# Side-chain preferences of a minibinder for a DUF1579 domain-containing protein

The target was a DUF1579 domain-containing protein from a Gemmatimonadota bacterium.

Target sequence: MSRRVEGQKPIRWMVSRVAMAFFVPLAAAGQETSPGFPVSSALQPEARQFDFWVGEWDVTLRVRQNDGSWADQHQAVAHVYPILNGKAVLELWSEDRIQGIKGFSVRSFDPQSDEWVLWLNWPQPNQAILGRLTGRFRHGRGEFFSEFPGQDGETVRARYTFSDVAPDRLRWDDAYSRDGGETWSHNWIMEFSRRAAVPSLTPGQADVPTFHDGTRCDAPEFRAYEFLEGRHSGQVEAGGQGAVTITGHRILDGCGLVTFAGTDGESASAWGFSHINWAAPLGQFELLTLTFQPGTPIRRFVTTDPDRLMFYEQPAPQSPADADSGLDRFRVEPLDGGGFLWVHETPSDGGWAPVWQARFPGA

Starting binder: MSEYEEYMKQAEMFLKVAKEEEPNLNKSQLEFLLEQFSKAAPKDYPRGMSDEELEKAVRKHFPHLMKFLREHYK

In silico complex, binder last:
């Protein structure tokens, strides 16, 4: 009775025994544990600090009540995307109570300030500009801050905390201090439980979760940027060369639109990201934008012109009055016969010069 | 009243008070102030305030918003 013991051994690399002896060091060099999505080798190591959050999550939300109790529990879902080859992390969030209030946030590490910068918006068009927090991770705990004046004149410090981080769970909470950090009042606690692997951001797939596809914001101003929805193929005309694809997705139940710029297939968000919304209280459109280039920050632009979408950069709050002379503009210009231009410009000799421009000729 | 309608009421009152108290604010300064107001409003402004109650609250708050602007926007 013969045994079948025969198999053609494949050519084995000389990695078998030596690689096992140096298993950890070789796995740590240049080919770190794969996060399951593209990561640019040009990024600072700190840019990896939000990788743990990428994926789909079930969320149990607890809200502090006026009497100090934690009686209310709600369910929510978060879809967290890596964009720009790992430079930034995008969150889309939906609470399941009431009208399905939706949230958007994006964060990127800024090597100049050595901090993460978080921008967030809700389908509550009650903010003229997006909310902004800054902070960092230390010892596996992320803390992010903003400040604002309370009604009685005290400085209120908001703190968002990511803690208890594990592969399949984490906690987020927010807290507020009115006494310089001596005491903190908690507001929300969110317990995250991982659902699924990273959602794809490829142009040929449903890259944005359907729970953000409602139609709450359907007034004419929200339609001014609807021509950006879907997949658009174009050519770079300045600041680079070659083909480009822009893919637009309506989010926040129609109140906002995110766009991804890249190439077809696995690179759909590799080059650029934007978010456009209508900020009704000031009668203006807001554009957040971020590019792949290391060290570039998230930038904010505004316009009141729905027909041209000619966005002018707004300076940071502490900028000098003459910062206007160095500020850029960003335009998304419809073309005769369909299509559009997508242009980033900088001031030059009394006019404007393109930093980057692409033409999308239409169907 | 929806959260959007509540915010719009609050924002309109803020803009009214800002125009009356500081008519020379430029757009960027006004946006900064509105951002700070919007961060505070969910914490400091009860829902369902009458117009009179809201105006009184916003006028109380406004000098502190201006102080914050001067300290962080200069």
């Amino acid at each position: 009775m013969s045994r079948r013991v025969e198999g053609q051994k494949p050519i084995r690399w000389m990695v078998s025994r030596v690689a096992m002896a140096f298993f950890v060091p070789l796995a740590a060099a240049g080919q770190e544990t794969s996060p399951g999505f593209p990561v640019s080798s040009a990024l600072q190591p700190e840019a990896r600090q939000f990788d743990f959050w990428v994926g789909e999550w079930d969320v149990t939300l607890r809200v502090r009540q006026n009497d100090g109790s934690w009686a209310d529990q709600h369910q929510a879902v978060a879809h967290v995307y890596p964009i720009l080859n790992g430079k930034a992390v995008l969150e889309l969030w939906s609470e399941d109570r009431i009208q399905g209030i939706k949230g958007f946030s994006v964060r990127s590490f800024d090597p100049q300030s050595d901090e993460w910068v978080l921008w967030l918006n809700w389908p509550q068009p009650n903010q003229a500009i997006l909310g902004r927090l800054t902070g960092r991770f230390r010892h596996g705990r992320g803390e992010f801050f903003s400040e604002f004046p309370g009604q009685d004149g005290e400085t209120v410090r908001a703190r968002y905390t990511f803690s208890d981080v594990a592969p399949d769970r984490l906690r987020w909470d927010d807290a507020y201090s009115r006494d310089g950090g001596e005491t903190w009042s908690h507001n929300w606690i969110m317990e995250f439980s991982r659902r699924a692997a990273v959602p794809s951001l490829t142009p040929g797939q449903a890259d944005v979760p359907t729970f953000h596809d409602g139609t709450r914001c359907d007034a004419p101003e929200f339609r001014a940027y609807e021509f950006l929805e879907g997949r658009h193929s174009g050519q770079v005309e300045a600041g680079g060369q070659g083909a480009v694809t822009i893919t637009g997705h309506r989010i926040l139940d129609g109140c906002g639109l995110v766009t991804f710029a890249g190439t077809d297939g696995e690179s759909a968000s590799a080059w650029g990201f934007s978010h456009i919304n209508w900020a009704a209280p000031l009668g203006q459109f807001e554009l957040l934008t971020l590019t792949f280039q290391p060290g570039t920050p998230i930038r904010r632009f505004v316009t009141t012109d729905p027909d041209r979408l000619m966005f002018y950069e707004q300076p940071a709050p502490q900028s000098p009055a003459d910062a206007d002379s160095g500020l850029d503009r960003f335009r998304v210009e419809p073309l005769d016969g369909g299509g559009f231009l997508w242009v980033h410009e900088t001031p030059s000799d009394g006019g404007w010069a393109p930093v980057w421009q692409a033409r999308f000729p239409g169907a | 009243m929806s959260e959007y309608e509540e915010y719009m009421k609050q924002a309109e009152m803020f803009l009214k008070v800002a125009k009356e108290e500081e008519p020379n604010l430029n757009k960027s300064q006004l946006e900064f102030l509105l951002e700070q107001f919007s961060k505070a409003a969910p914490k400091d402004y009860p829902r369902g305030m009458s117009d009179e109650e809201l105006e009184k609250a916003v006028r109380k708050h406004f000098p502190h918003l201006m102080k914050f602007l001067r300290e962080h926007y200069k």

All structures and changes in binding described here were computed, not measured.

## Helix 2 and its neighbours

The first mutant, D44K, reversed a charge in the binder's helix 2, where Asp44 formed a salt bridge with target Arg178 and hydrogen bonds with target Gln151. Computed binding fell steeply, and the complex could not be modelled reliably. Lysine probably turned the attraction to Arg178 into repulsion.

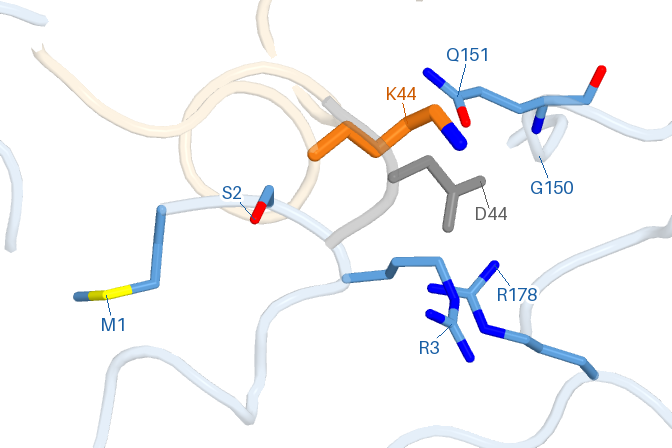
D44K near target Gly150, Gln151 and Arg178, with the old side chain gray, the new one orange and target residues blue. In every panel, a dashed line is a polar contact in that particular model; some don't hold up in repeat predictions, and the text doesn't count them.

In E3L/Y4F/A40W/Y45F, the replaced residues in helix 1 were peripheral, Glu3 grazing target Ile101 and Gln124, and Tyr4 target Pro125 and Ala280. Ala40 rested against target Phe148, and the loop residue Tyr45 against target Gln151. The mutant came out far behind in the prediction, with no dependable binding geometry. Tryptophan may have been too large for the space beside Phe148, though it was not tested alone.

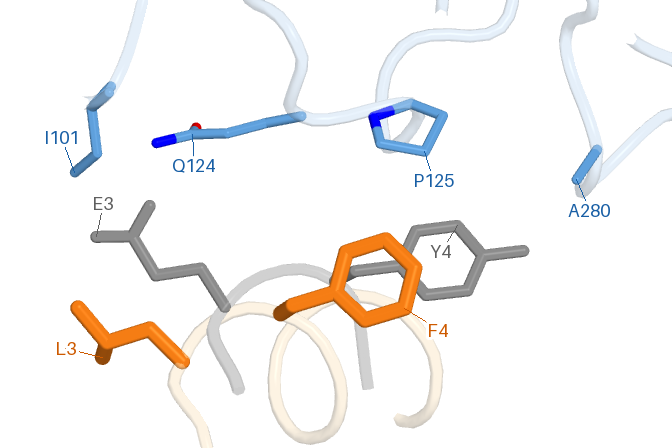
Y4F and E3L, superposed on the starting pose, near target Ile101, Gln124, Pro125 and Ala280.

E3D shortened the acidic side chain that skimmed target Ile101 and Gln124. Computed binding was essentially unchanged, and the starting design remained the running best. Asp3 still brushed Gln124, and so marginal a contact presumably mattered little.

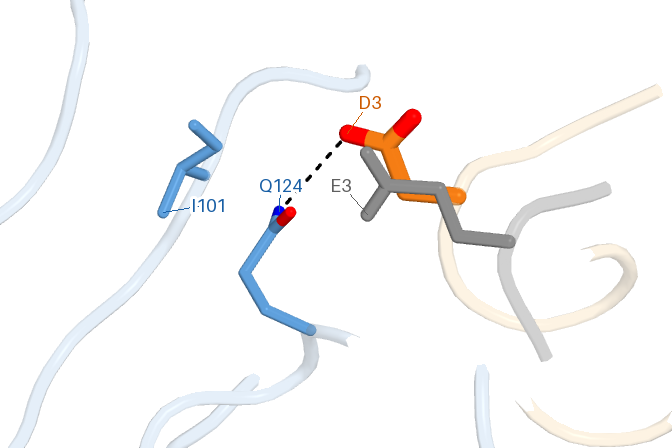
E3D beside target Ile101 and Gln124.

M8W/E31L/F68I/Y73L reached across all three helices. Met8 lay against target Ala280 and Pro281, while Glu31 touched target Leu282, hydrogen-bonded to Gln284 and paired with Arg300. Phe68 covered target Glu147 to Pro149, and Tyr73 lightly met target Pro317 to Ser319. The mutant was predicted to bind far more weakly, and its placement was uncertain. Losing the polar bonds of Glu31 or the broad ring of Phe68 could have contributed.

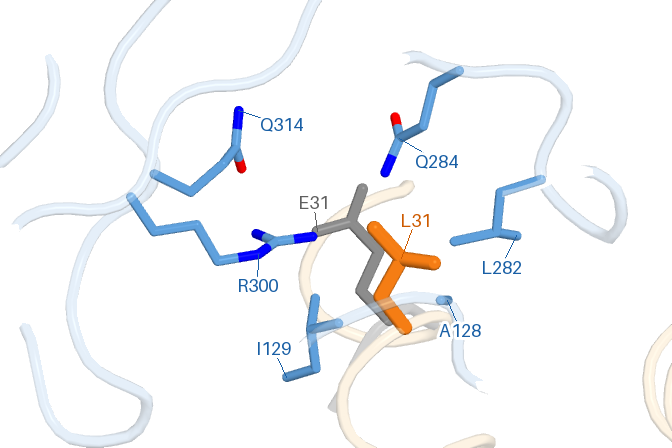
E31L, superposed on the starting pose, near target Leu282, Gln284 and Arg300.

## Helix 3 and the target's Pro149 to Asp152 segment

L34I/H61F altered Leu34, which leaned on target Leu282, and His61, which hydrogen-bonded to the backbone of target Pro149 and Gly150 and touched Gln151. Computed binding went down sharply. Ile34 reached target Pro281 and Leu282, and Phe61 lay along the same segment as the histidine, but without hydrogen bonds. Their loss was a plausible cause, as was the poorer fit of a β-branched isoleucine in a helix.

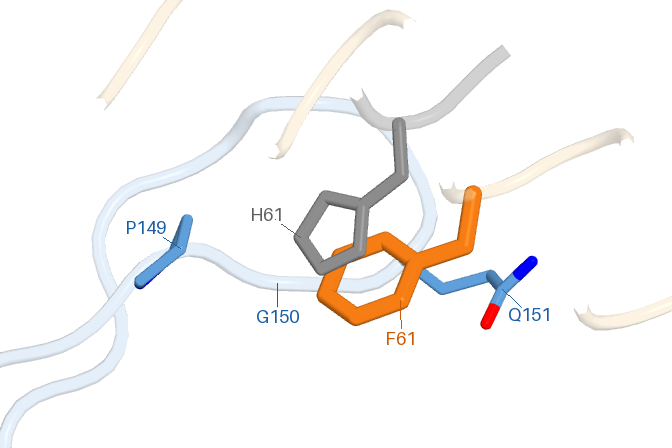
H61F against target Pro149, Gly150 and Gln151.

E3L/K60S/H61T/F68L replaced the peripheral Glu3 and three residues of helix 3: Lys60, salt-bridged to target Asp152, His61, bonded to the target backbone, and Phe68, spread over target Glu147 to Pro149. It finished far behind in the prediction and yielded no trustworthy complex. The smaller side chains may have loosened several holds on this segment at once.

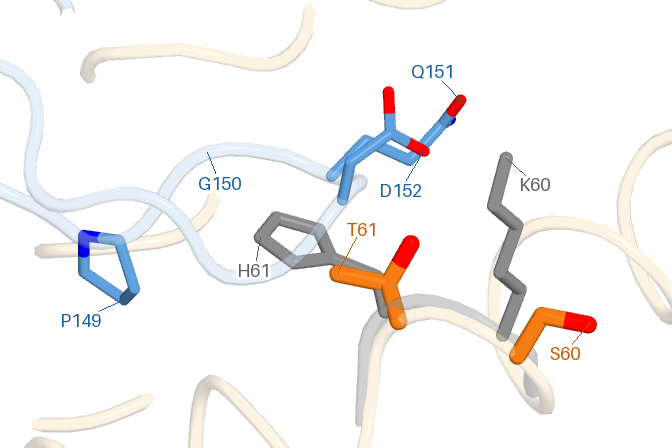
H61T and K60S, superposed on the starting pose, beside target Pro149 to Asp152.

Q36H/H61Q exchanged the side chains of Gln36, which touched target Pro149, and His61, which bonded to that proline's backbone. Predicted binding was far weaker, again without a reliable model. All three mutants lacking His61 had fared badly, suggesting that both its ring and its hydrogen bonding mattered, although each carried other mutations.

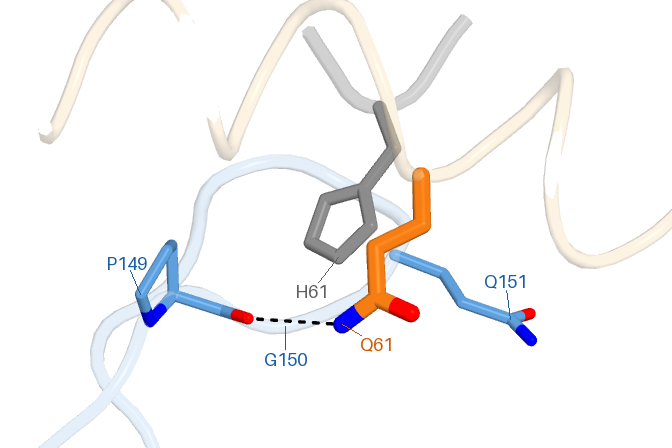
H61Q beside target Pro149, Gly150 and Gln151.

## The margins of the interface

A11E/E71D changed Ala11, which sat against target Pro281, and Glu71, which had no persistent contact. Computed binding went up, and the mutant became the running best. Glu11 only skirted target Gln124, Gln127 and Pro281, and Asp71 stayed clear. Elsewhere, binder Tyr7 gained target Pro123 and Gln124, Glu3 paired with target Arg97, and Met8 left target Ala280 and Pro281. A resettling of helix 1 may explain the gain, which could not be assigned to either mutation.

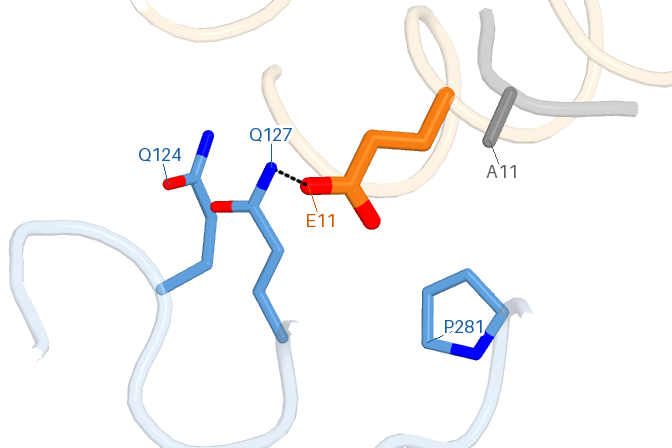
A11E near target Gln124, Gln127 and Pro281.

E35N shortened and neutralised Glu35, which in the running best lay against target Gly131. The mutant was predicted to bind more weakly. Asn35 made a hydrogen bond to the backbone of target Leu130, but binder Ser38 lost one to target Gln127, and Phe68 parted from target Phe148. The new bond apparently did not make up for these losses.

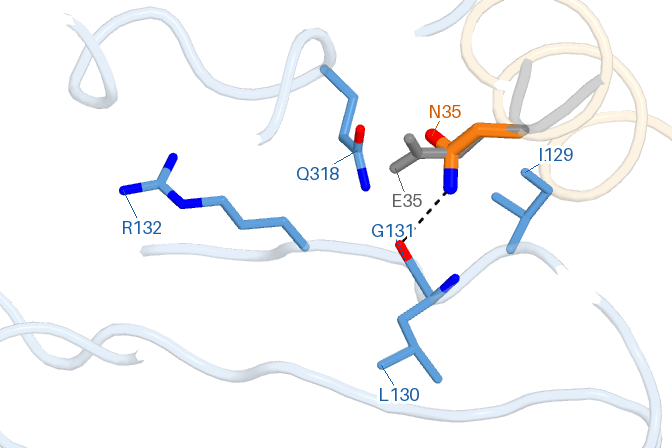
E35N beside target Ile129 to Arg132.

## The target's Phe148 patch and Gln151 loop

In S28E/P42A/K43L/H64Y, the original Ser28 just reached target Gln314 and Pro42 made no lasting contact. Lys43 lay against target Tyr176 and Asn187, and His64 against target Asp152 and Gly153. The mutant came out ahead in the prediction, and all four mutations were carried forward. Leu43 added target Phe148 and Tyr64 added target Gln151, while Glu28 and Ala42 engaged no more than their predecessors. Better nonpolar contact and removal of a proline from helix 2 could both have helped. The gain came despite Asp44 losing its hydrogen bonds to target Gln151, and Glu3 its salt bridge.

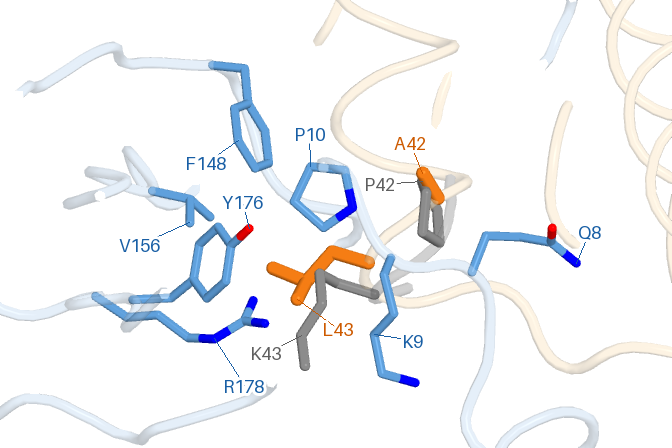
K43L and P42A near target Phe148, Val156, Tyr176 and Arg178.

Y64R replaced the new tyrosine, which spanned target Gln151 to Gly153. Computed binding dropped a long way. Arg64 touched only target Asp152 and Gly153 and formed no salt bridge with the aspartate. The binder shifted, His61 lost its bond to target Pro149, and Tyr4 lost its hold on target Ile101 and Lys102. A flat ring seemed to suit this loop better than a flexible cation.

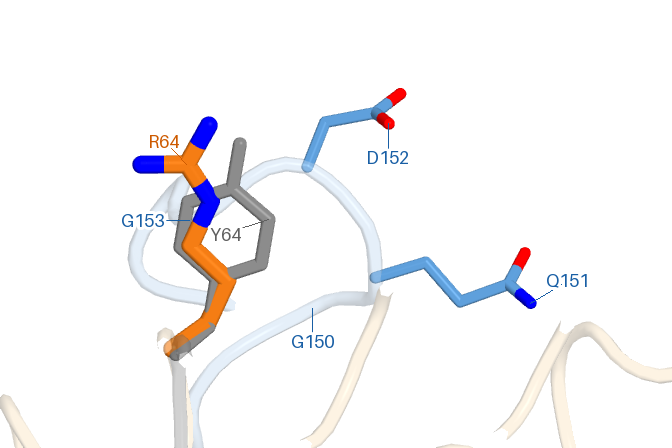
Y64R beside target Gly150 to Gly153.

L15M/P46Y/Y64L/K74S changed the same tyrosine together with Leu15, which met target Pro281, and two loop residues, Pro46 and Lys74, which grazed target Arg4 and Pro320 respectively. The prediction put it far behind the running best. Met15 and Leu64 kept the old contacts, Tyr46 brushed target Gln151, and Ser74 lost touch. The binder moved, gaining some contacts but breaking the bonds from Asp44 to target Arg178 and from Glu31 to target Gln284. This was consistent with a preference for a ring at position 64, without isolating it.

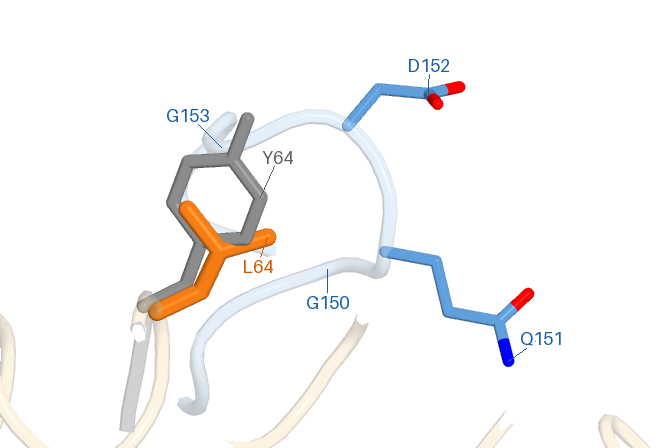
Y64L beside target Gly150 to Gly153.

K39Q removed the charge from a lysine lying on target Phe148. The mutant came out level in the prediction and was not retained. Gln39 preserved the contact, which probably depended on the side chain's methylene groups more than its charge.

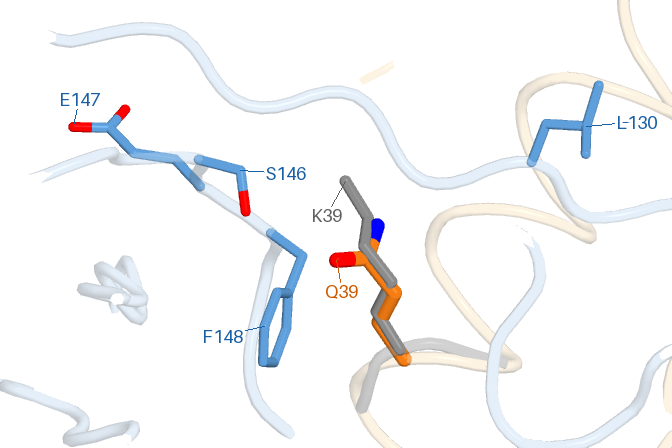
K39Q near target Ser146, Glu147 and Phe148.

## The target's Leu282 and Arg300 patch and the adjoining edge

E31Y replaced a glutamate that touched target Leu282, hydrogen-bonded to Gln284 and paired with Arg300, but also sat near the like charge of target Glu286. The mutant was predicted to bind more tightly and became the running best. Tyr31 lay against Leu282 and Arg300, and the binder shifted so that Glu28 took over the salt bridge. Glu35 gained a hydrogen bond to the backbone of target Arg132, and Lys74 a backbone bond to target Pro317. The ring probably improved the fit and relieved repulsion while the arginine kept an acidic partner.

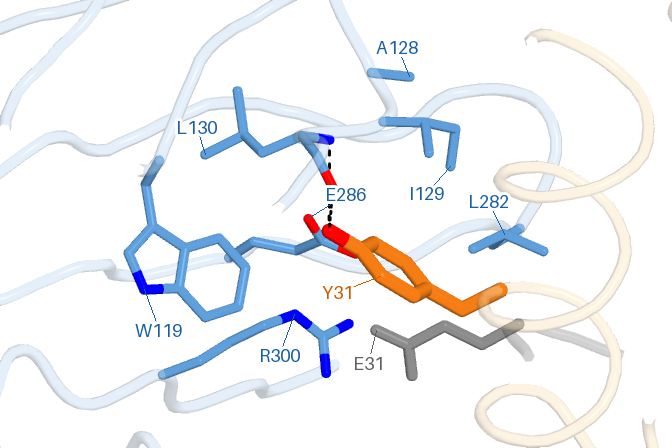
E31Y among target Leu282, Glu286 and Arg300.

Y31I put a branched aliphatic side chain in place of that ring on target Leu282 and Arg300. Computed binding went down markedly. Ile31 held only Leu282. Binder Glu35 replaced Glu28 as the partner of Arg300 and lost its bond to target Arg132, while Lys27 lost one to target Gly283. Because isoleucine is also neutral, charge removal alone seemed insufficient to explain the benefit of tyrosine, whose ring probably mattered.

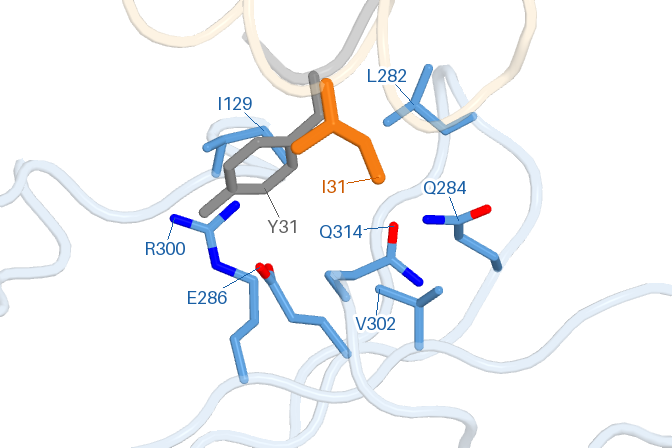
Y31I near target Leu282, Gln284, Glu286 and Arg300.

E3D was tried again, with Glu3 now resting on target Ile101. As before, computed binding hardly moved, and the mutation was not kept. Asp3 maintained the contact, suggesting that either acid sufficed.

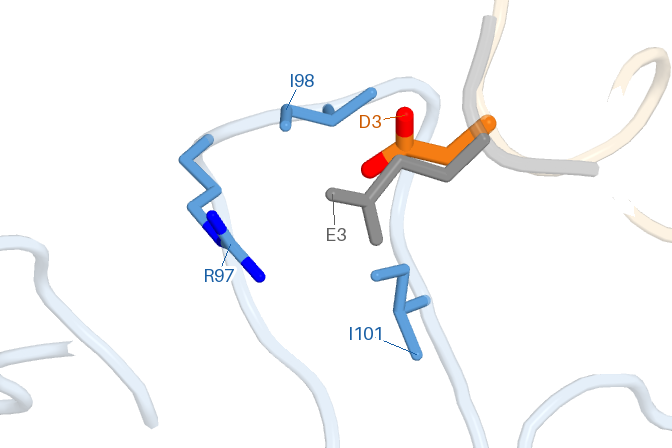
E3D near target Arg97, Ile98 and Ile101.

L30K introduced a charge where Leu30 only brushed target Leu282. The mutant was predicted to bind about as tightly as the running best, which stayed in place. Lys30 made the same glancing contact, presumably remaining exposed enough to tolerate the charge.

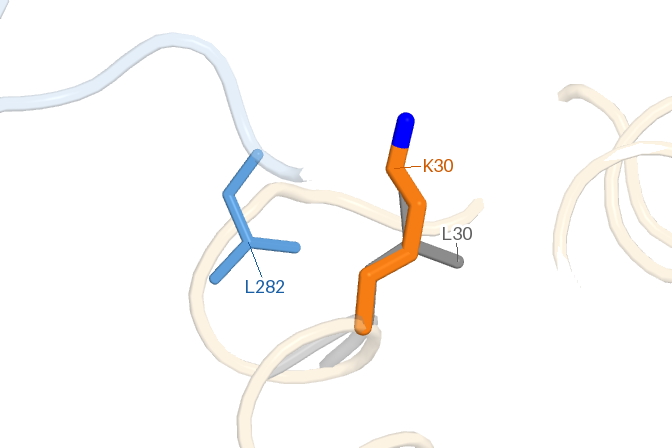
L30K beside target Leu282.

## The interface as a whole

The best design overall carried A11E/S28E/E31Y/P42A/K43L/H64Y/E71D. It came out far ahead of the start in the prediction, and its interface was modelled with confidence.

Final binder: MSEYEEYMKQEEMFLKVAKEEEPNLNKEQLYFLLEQFSKAAALDYPRGMSDEELEKAVRKHFPYLMKFLRDHYK

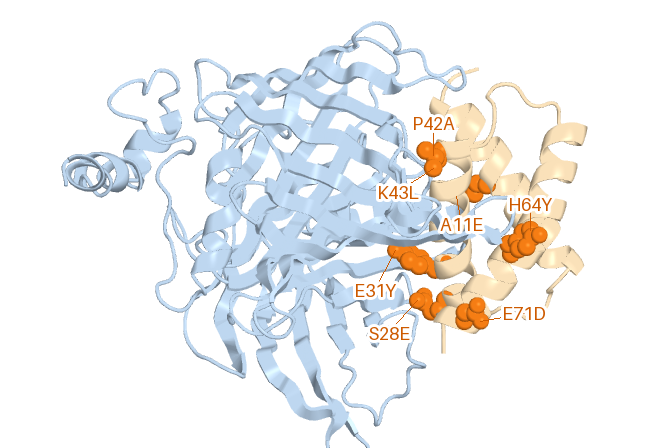
The final complex, with the target pale blue, the binder pale orange and side chains that differ from the start as orange spheres.

The predictions favored a binder that covered two nonpolar patches and paired with the charges beside them. Around target Leu282 and Arg300, they favored tyrosine at binder position 31, flanked by Leu34 and an acid at 28, with glutamate over asparagine at 35. Around target Phe148 and Pro149, the preferred design offered a small Ala40, a nonpolar Leu43 and an aromatic Phe68, although none was tested alone. Along the adjoining loop, the predictions favored tyrosine at 64 and an acid at 44 facing target Arg178, and supported keeping His61 for its backbone hydrogen bond and Lys60 opposite target Asp152.

Binder positions 3, 30 and 39 accepted the single substitutions tried with little computed effect. The changes most clearly disfavored were lysine at 44, arginine at 64 and isoleucine at 31, with replacement of His61 a further likely hazard.